Designing a nanobody against the phosphatase KdsC

A protein surface that mixes positive charges, negative charges, aromatic rings and exposed backbone poses an awkward chemical problem. A binder has to cover the nonpolar patches while replacing the hydrogen bonds that neighbouring polar groups would otherwise make with water. Such a site was the subject here, on 3-deoxy-D-manno-octulosonate 8-phosphate phosphatase KdsC from a Betaproteobacteria bacterium. All complexes were computer models, and all binding outcomes were predicted from them rather than measured.

Target sequence: MPARSDLSEAARRAKALRWMFFDVDGVMTDGSLYYDANGESMKRFSVLDGHGLKALKHAGIRIGILSGRSHPATAARARELGFDVVIQGAEHKGAAFDQVMADFSISAAECGHMGDDLPDLEIFSRVHFSATVPQAASAVLAAAHWVSQRAGGSGAVRDCCDFILQARQ

Starting nanobody: QVQLVESGGGLVQVGGSLRLSCVVSGSIDDNYIIGWYRQAPGKRREMVADINGDDYPYYAGSVKGRFTISRDNAKKTSYLQMNNVKPEDTGVYYCRLYNNSSYWGQGTQVTVSS

Here is the predicted structure of the unmutated complex.
Amino acid sequence: MPARSDLSEAARRAKALRWMFFDVDGVMTDGSLYYDANGESMKRFSVLDGHGLKALKHAGIRIGILSGRSHPATAARARELGFDVVIQGAEHKGAAFDQVMADFSISAAECGHMGDDLPDLEIFSRVHFSATVPQAASAVLAAAHWVSQRAGGSGAVRDCCDFILQARQ
Amino acid sequence: QVQLVESGGGLVQVGGSLRLSCVVSGSIDDNYIIGWYRQAPGKRREMVADINGDDYPYYAGSVKGRFTISRDNAKKTSYLQMNNVKPEDTGVYYCRLYNNSSYWGQGTQVTVSS
Repeated sequence: MPARSDLSEAARRAKALRWMFFDVDGVMTDGSLYYDANGESMKRFSVLDGHGLKALKHAGIRIGILSGRSHPATAARARELGFDVVIQGAEHKGAAFDQVMADFSISAAECGHMGDDLPDLEIFSRVHFSATVPQAASAVLAAAHWVSQRAGGSGAVRDCCDFILQARQ
Repeated sequence: QVQLVESGGGLVQVGGSLRLSCVVSGSIDDNYIIGWYRQAPGKRREMVADINGDDYPYYAGSVKGRFTISRDNAKKTSYLQMNNVKPEDTGVYYCRLYNNSSYWGQGTQVTVSS
């Protein structure tokens, strides 16, 4: 469990954000892949997360997806929720994040990322605020500034959104 | 296909004002970022300001407090109001729309004379 001062530091970092990025599998989903004979057929998303993401946008925080995988279900969900940036198929997440920063002329000091697995550490080392889920890889849990109470696909993103919004009050 | 048409560029005196417009045509939902970039001779193109679908703007530090970006979704138009212009504001101003892909206008020249 992080100390009280650690949660205060996480809140200070969250207060500075203008952009928040999210991984999809294991963060917005529970990490399950639903396959049929043609490959991954669908993804399952939480309605709790949708409300939180909309609330972030209404507070003036831009939201993005940065995913190693690519699937039309992600694109459809992102369009529905009004994501400002959607990057899929990223082989190297750190380089993809650097490109987004350059493309939008944004400072890493104003960015956060929520991820659950080792590729996300490349982004964690660059952003001001890093968040994860309880079922994340051990190295990711150790590196994150903040960990959600709810699991990926079951409200973890909502917990993160609520934390950010509370920190900005 | 999405197309962007800029207008409003021209000559303006130091301390004066100028308003740029960017009209979006084509089939596109309102969930996009639209904004302005500029390029002075011998310099890289730099962001000036942009605004997302929730009307939240960002500004480069060099223009904050002097320039205002807005969008009118009914007219599919973005505006850049340039006030208290300085010689360093001279350049070609490009409208950019981002919705999973970037779309750019042809650019409009702004020249600030002393």

Numbering runs sequentially along each chain and follows no antibody scheme. Residues belong to the binder unless marked as the target's.

In the starting model, the CDR2 loop formed salt bridges from Asp50 to target Arg62 and from Asp54 to target Lys57, while Asn52 hydrogen-bonded to target Asp84. In CDR3, Arg96 bonded to the backbone of target Asp103, and Tyr98 rested against target Val85 and Phe104. Each candidate was made from the running best, initially this design, and compared with it.

1. D50L/Y58W/R96Q greatly reduced predicted binding. Asp50 had paired with target Arg62, Tyr58 had lain against target Arg18, Trp19 and Arg62, and Arg96 had bonded to target Asp103. Leucine cannot form a salt bridge, which suggested one cost. However, the candidate could not be placed reliably on the target, so its new contacts were unknown.

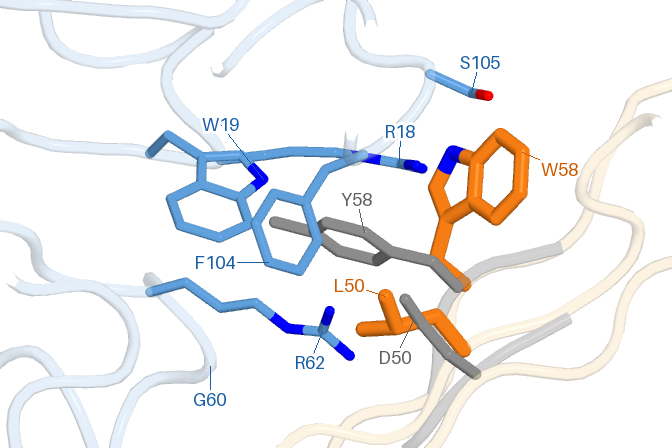
Y58W and D50L overlaid on the earlier pose near target Arg18, Trp19 and Arg62, with old side chains gray, new ones orange and target residues blue. Only one of the repeated predictions is pictured each time, with dashes for its possible hydrogen bonds; only those that persist from model to model count as bonds in the text.

2. I51V/Y58G/Y98E was predicted to be severely damaging, and no dependable complex emerged. Ile51 had only grazed target Arg62, whereas both tyrosines had lain against the target. Glycine removed one ring, and glutamate put a charge where the other had met nonpolar target Val85 and Phe104. Either change could have been costly.

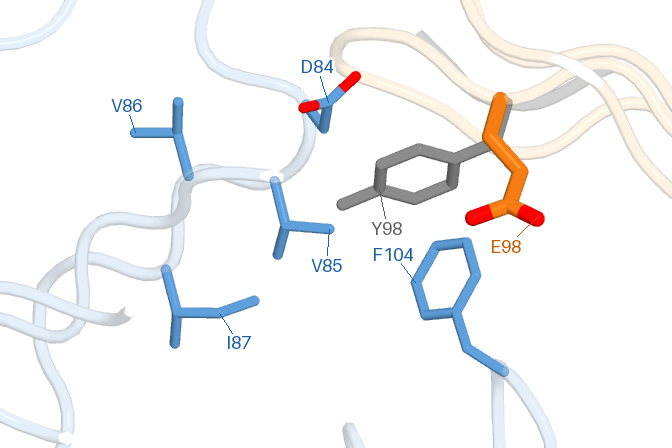
Y98E superimposed on the earlier pose beside target Val85, Val86 and Phe104.

3. D30I/Y56N improved predicted binding and became the running best. Tyr56 had spread across target His58, Ala59 and Gly60. The smaller Asn56 hydrogen-bonded to the backbone of target Gly60 in place of target His58 and kept the main-chain bond to target Arg62, so a compact amide may have suited this loop. Position 30 made no lasting contact before or after, although its neighbours Asp29 and Asn31 now reached target Arg79. The effects of the two edits could not be separated.

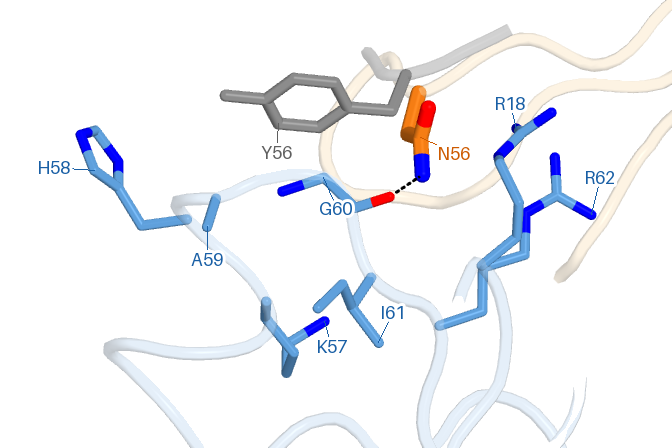
Y56N beside target His58, Ala59, Gly60 and Arg62.

4. P57L/Y58R/N99G was predicted to be advantageous and was carried forward. Tyr58, which by now leaned only on target Arg18, gave way to an arginine that lay along target Trp19 and Arg62 and bonded to the backbone of target Phe104. Arginine's long chain and flat, hydrogen-donating tip may have offset the repulsion from target Arg62. Position 57 stayed marginal, and position 99 had no steady contact. Elsewhere, Ile33 shifted from target Phe104 to target Asp84, and Met47 exchanged packing against target Ser105 for a backbone hydrogen bond.

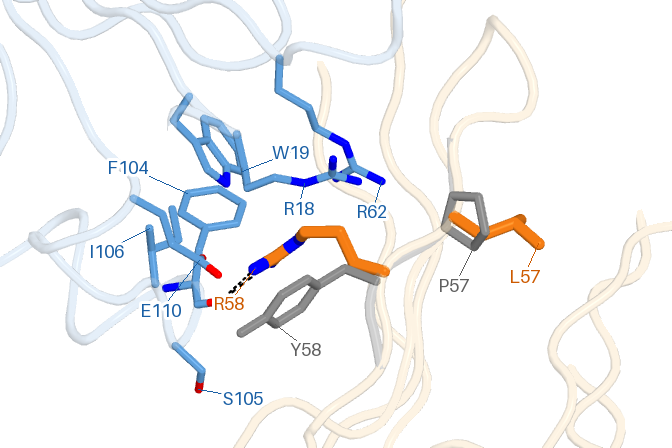
Y58R and P57L with target Arg18, Trp19, Arg62 and Phe104.

5. With I51T/R58Q, predicted binding was sharply reduced. Ile51 had been peripheral, while Arg58 had spanned target Trp19, Arg62 and Phe104. Glutamine removed the like charge near target Arg62 but was perhaps too short to do arginine's work. The modelled placement was too uncertain to confirm this.

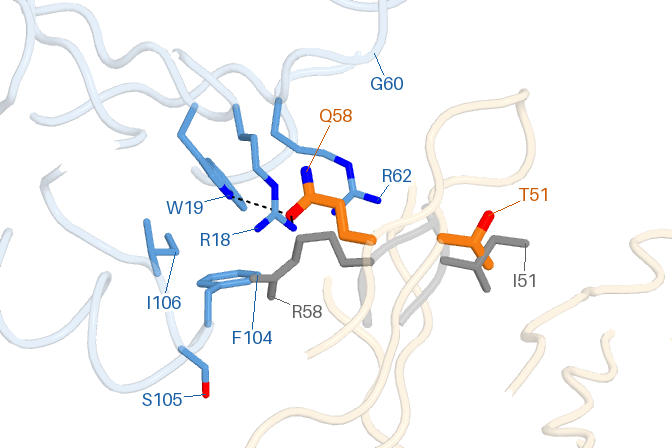
R58Q and I51T near target Trp19, Arg62 and Phe104.

6. The candidate N31L/D50N/R58K was predicted to be highly damaging and yielded no trustworthy binding geometry. Asn31 had bonded to the backbone of target Arg79, which a leucine side chain cannot do. Asn50 lacked the charge that had paired with target Arg62, and Lys58 kept arginine's charge without its flat guanidinium group. Even conservative-looking edits may therefore have removed something useful.

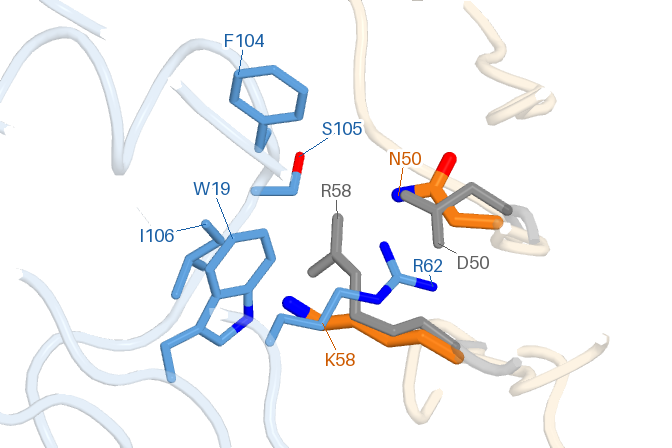
R58K and D50N laid onto the earlier pose by target Trp19, Arg62 and Phe104.

7. D54E/R96M reduced predicted binding by a wide margin. Glu54 still touched target Lys57 but no longer formed the salt bridge. Met96 preserved packing against target Phe104 while losing the hydrogen bond and salt bridge that Arg96 by then made with target Asp103. Since both positions stayed in contact, the missing polar interactions were the likely cost.

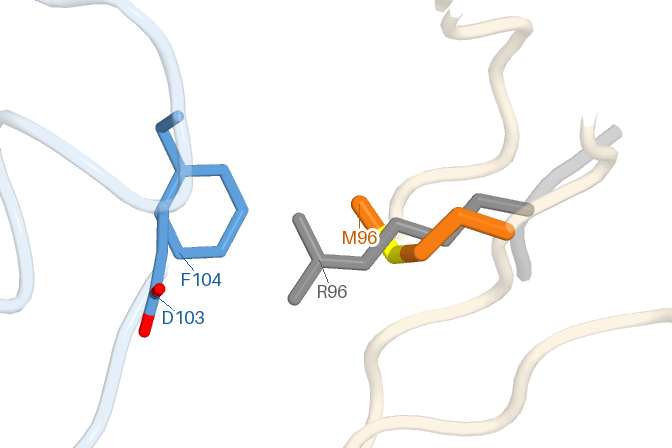
R96M next to target Asp103 and Phe104.

8. For N31F/N52G/L57I, predicted binding was greatly reduced, and the new contacts could not be established. Asn31 had bonded to the backbone of target Arg79, and Asn52 had bonded to target Asp84 while touching target Arg62. Neither phenylalanine nor glycine has a hydrogen-bonding side chain, making them likelier causes than the edit at marginal Leu57.

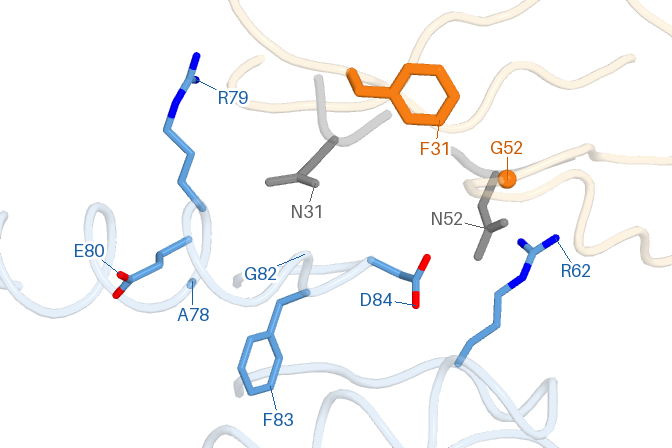
N31F and N52G overlaid on the earlier pose with target Arg62, Arg79, Gly82 and Asp84.

9. R96Q/Y98S was predicted to be strongly damaging. Gln96 kept the backbone hydrogen bond to target Asp103 but lost the salt bridge and the contact with target Phe104. Ser98 still touched target Phe104, yet no longer reached target Val85 or Val86. New contacts from Ile33 and Arg58 came with losses at Met47, Asn52 and Asn56, and apparently did not compensate for the missing charge and ring.

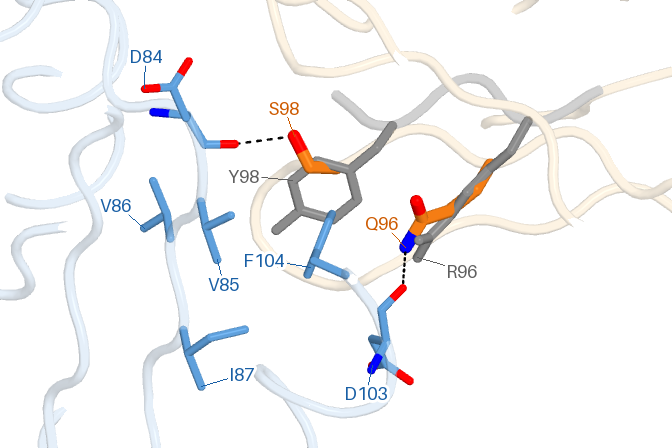
Y98S and R96Q with target Val85, Val86, Asp103 and Phe104.

10. With I34T/N100D/S102D, predicted binding was improved, giving a new running best. None of these positions had held a steady contact, and Thr34 still made none. Asp100 formed a salt bridge with target Arg79, while Asp29 lost its own to that residue. Asp102 sat near the like-charged target Asp103, whose backbone lost its bond to Tyr37, and Arg58 gained a bond to the backbone of target Ser105. The Asp100 pairing was a plausible source of the gain, though it was not tested alone.

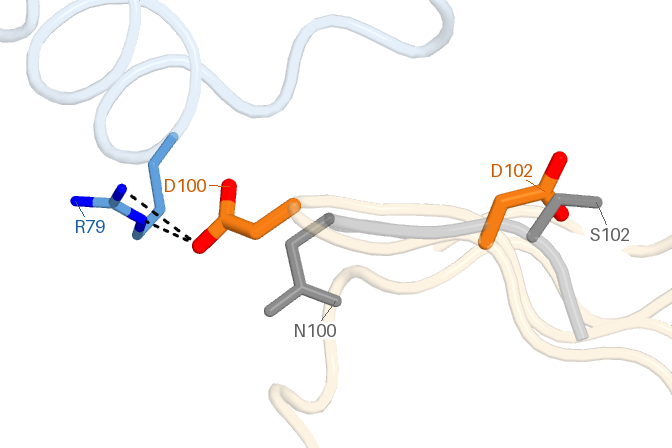
N100D and S102D shown with target Arg79.

11. I51D/Y98R/D100Y left predicted binding much reduced, without a credible arrangement of the complex. Tyr100 lacked the charge that had paired with target Arg79, and Arg98 replaced the ring lying on target Val85 and Phe104. Asp51 also put a charge at a normally inward-facing nanobody position, which might have disturbed CDR2.

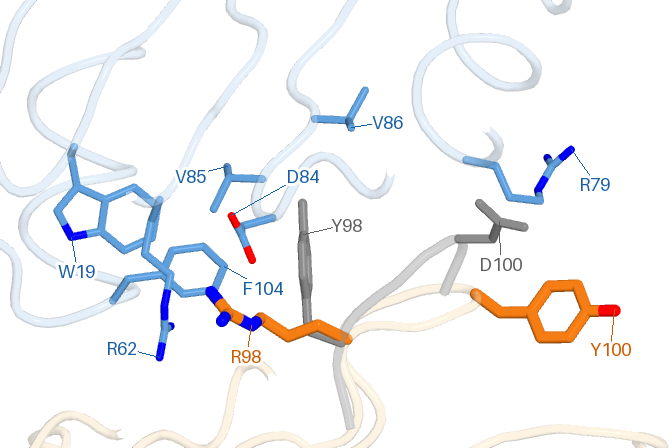
D100Y and Y98R superimposed on the earlier pose near target Arg79, Val85 and Phe104.

12. D29F/D54G/D55G was predicted to be damaging, though less so than the earlier setbacks. Gly54 lost the salt bridge to target Lys57, Phe29 lost a faint contact with target Arg79, and position 55 remained unengaged. The lost bridge was the simplest explanation, although adjacent glycines may also have loosened the loop.

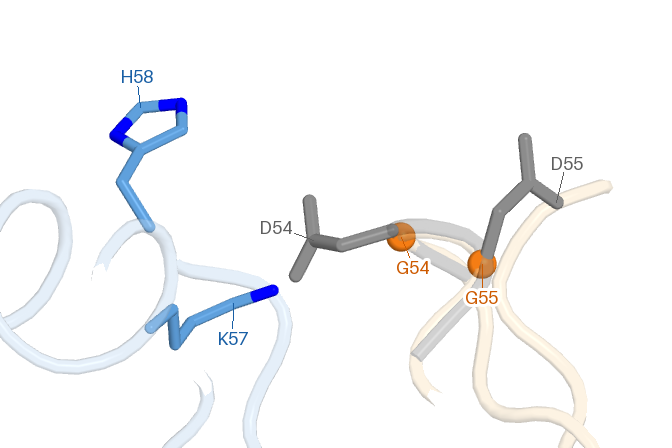
D54G and D55G beside target Lys57 and His58.

13. L57I/R96Q sharply reduced predicted binding and left the binder's position unresolved. Leu57 had merely brushed target Arg62, whereas Arg96 had engaged target Asp103 and Phe104. As in candidate 9, losing that arginine was the likelier cause.

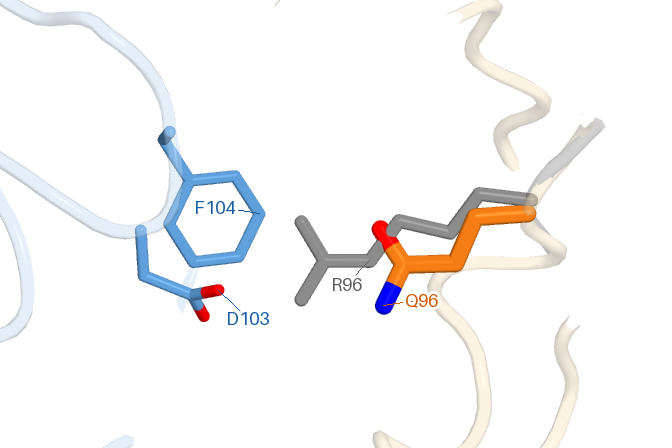
R96Q laid onto the earlier pose beside target Asp103 and Phe104.

14. D54R/R58N/R96A was predicted to be very damaging. No reliable complex was obtained, but the old contacts suggested reasons. Arg54 reversed the charge facing target Lys57, Asn58 shortened the side chain that had reached target Phe104 and Ser105, and Ala96 could not pair with target Asp103.

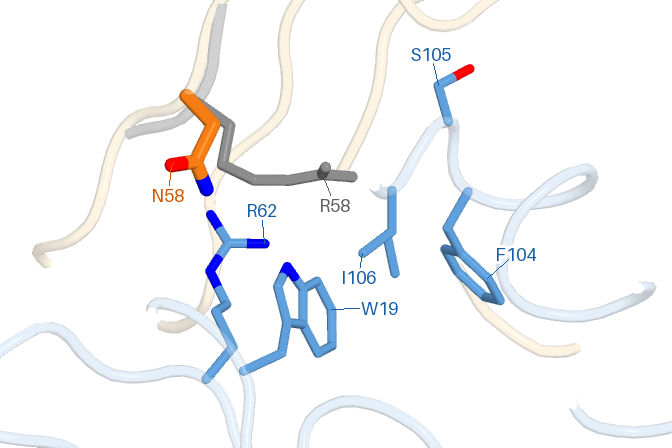
R58N overlaid on the earlier pose among target Trp19, Arg62, Phe104 and Ser105.

15. After N52W/R58L/Y98W, predicted binding was heavily reduced, and the geometry was too doubtful to interpret. Leucine could not reproduce Arg58's bonds to the target backbone. The bulky tryptophans may have fitted poorly where Asn52 had bonded to target Asp84 and Tyr98 to target Val86.

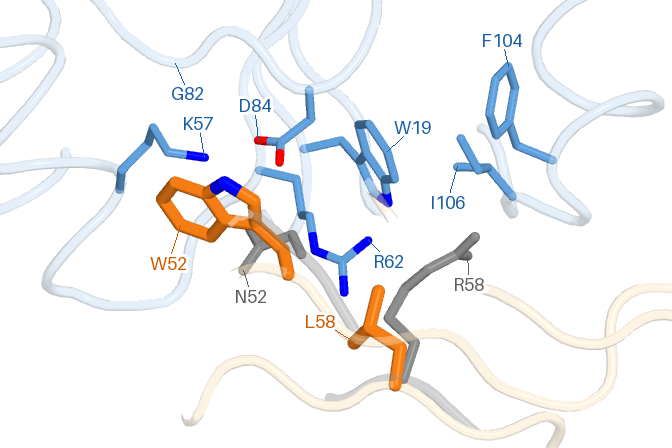
R58L and N52W superimposed on the earlier pose with target Trp19, Arg62, Asp84 and Phe104.

16. D29F/N56Y/D100F was predicted to be severely damaging. The restored Tyr56 regained its bond to the backbone of target His58, and Phe29 found no stable partner. Phe100 traded the salt bridge for packing against target Ala78, Arg79 and Val86. The added packing did not rescue the candidate, perhaps because target Arg79 was better served by an opposite charge.

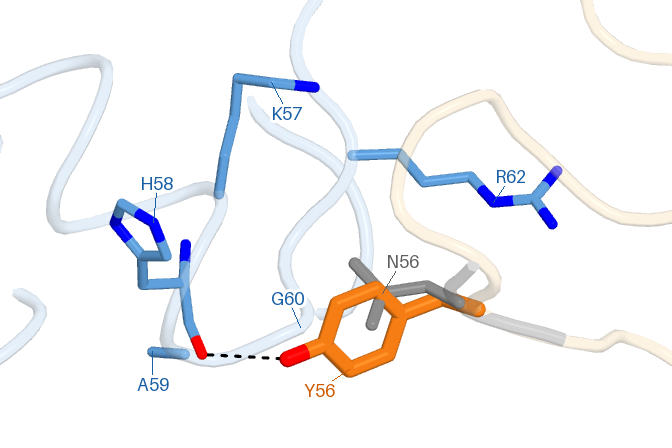
N56Y near target His58, Gly60 and Arg62.

17. I51D/D100Y greatly reduced predicted binding, and no convincing placement was found. These edits repeated candidate 11 with Tyr98 intact, so the pair was sufficient for a large predicted loss. Whether it arose from removing the bridge to target Arg79, from charging position 51, or from both remained open.

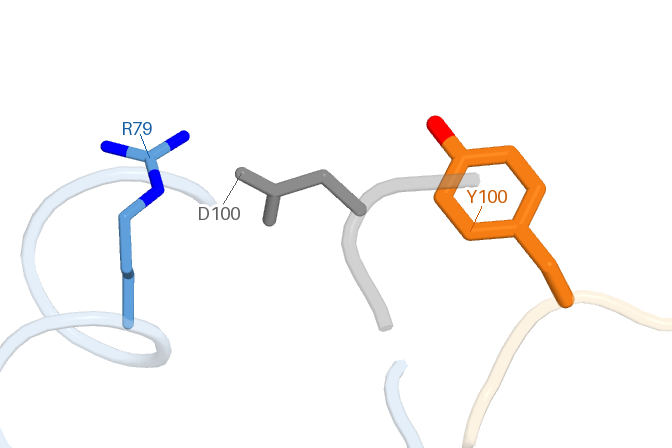
D100Y laid onto the earlier pose next to target Arg79.

18. I33V/D50S was predicted to be highly damaging, with no dependable model of the new contacts. Valine trimmed the side chain that had touched target Asp84, and serine removed the charge paired with target Arg62. Candidates 1 and 6 had also lost Asp50, which pointed toward that salt bridge without isolating it.

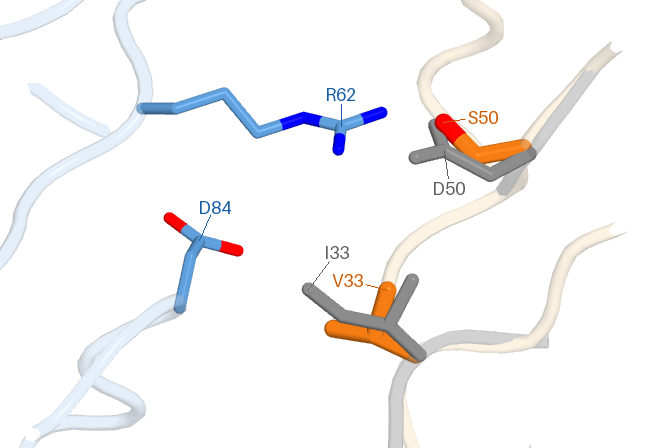
I33V and D50S overlaid on the earlier pose with target Arg62 and Asp84.

The best design overall was candidate 10, which carried D30I/I34T/Y56N/P57L/Y58R/N99G/N100D/S102D. Its predicted binding was greatly improved over the start, and its interface was modelled with confidence.

Final nanobody: QVQLVESGGGLVQVGGSLRLSCVVSGSIDINYITGWYRQAPGKRREMVADINGDDNLRYAGSVKGRFTISRDNAKKTSYLQMNNVKPEDTGVYYCRLYGDSDYWGQGTQVTVSS

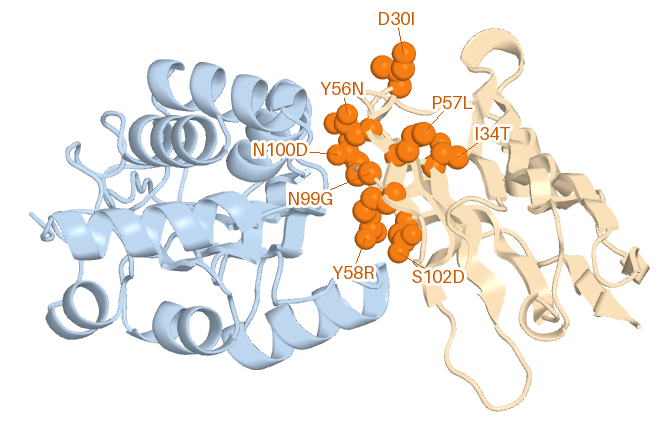
The whole final complex, with the target pale blue, the binder pale orange and side chains that differ from the start as orange spheres.

The predictions favored a binder that answered this target's charges locally: aspartates at 50, 54 and 100 facing target Arg62, Lys57 and Arg79, respectively, and arginine at 96 facing target Asp103. They also favored side chains able both to pack and to hydrogen-bond, namely Asn52 by target Arg62 and Asp84, Arg58 between target Trp19 and the backbone of target Phe104 and Ser105, and Tyr98 against target Val85, Val86 and Phe104. A compact asparagine appeared to suit position 56.

Because edits always came in groups, these preferences remained inferences. The predictions went against candidates that neutralized or reversed the paired charges, replaced Arg58 or Tyr98, put polar residues at 51, or traded polar interactions for hydrophobic bulk. Nearby like charges at 58 and 102 were tolerated in the best model, so removing them deserved less priority than preserving the salt bridges and backbone hydrogen bonds.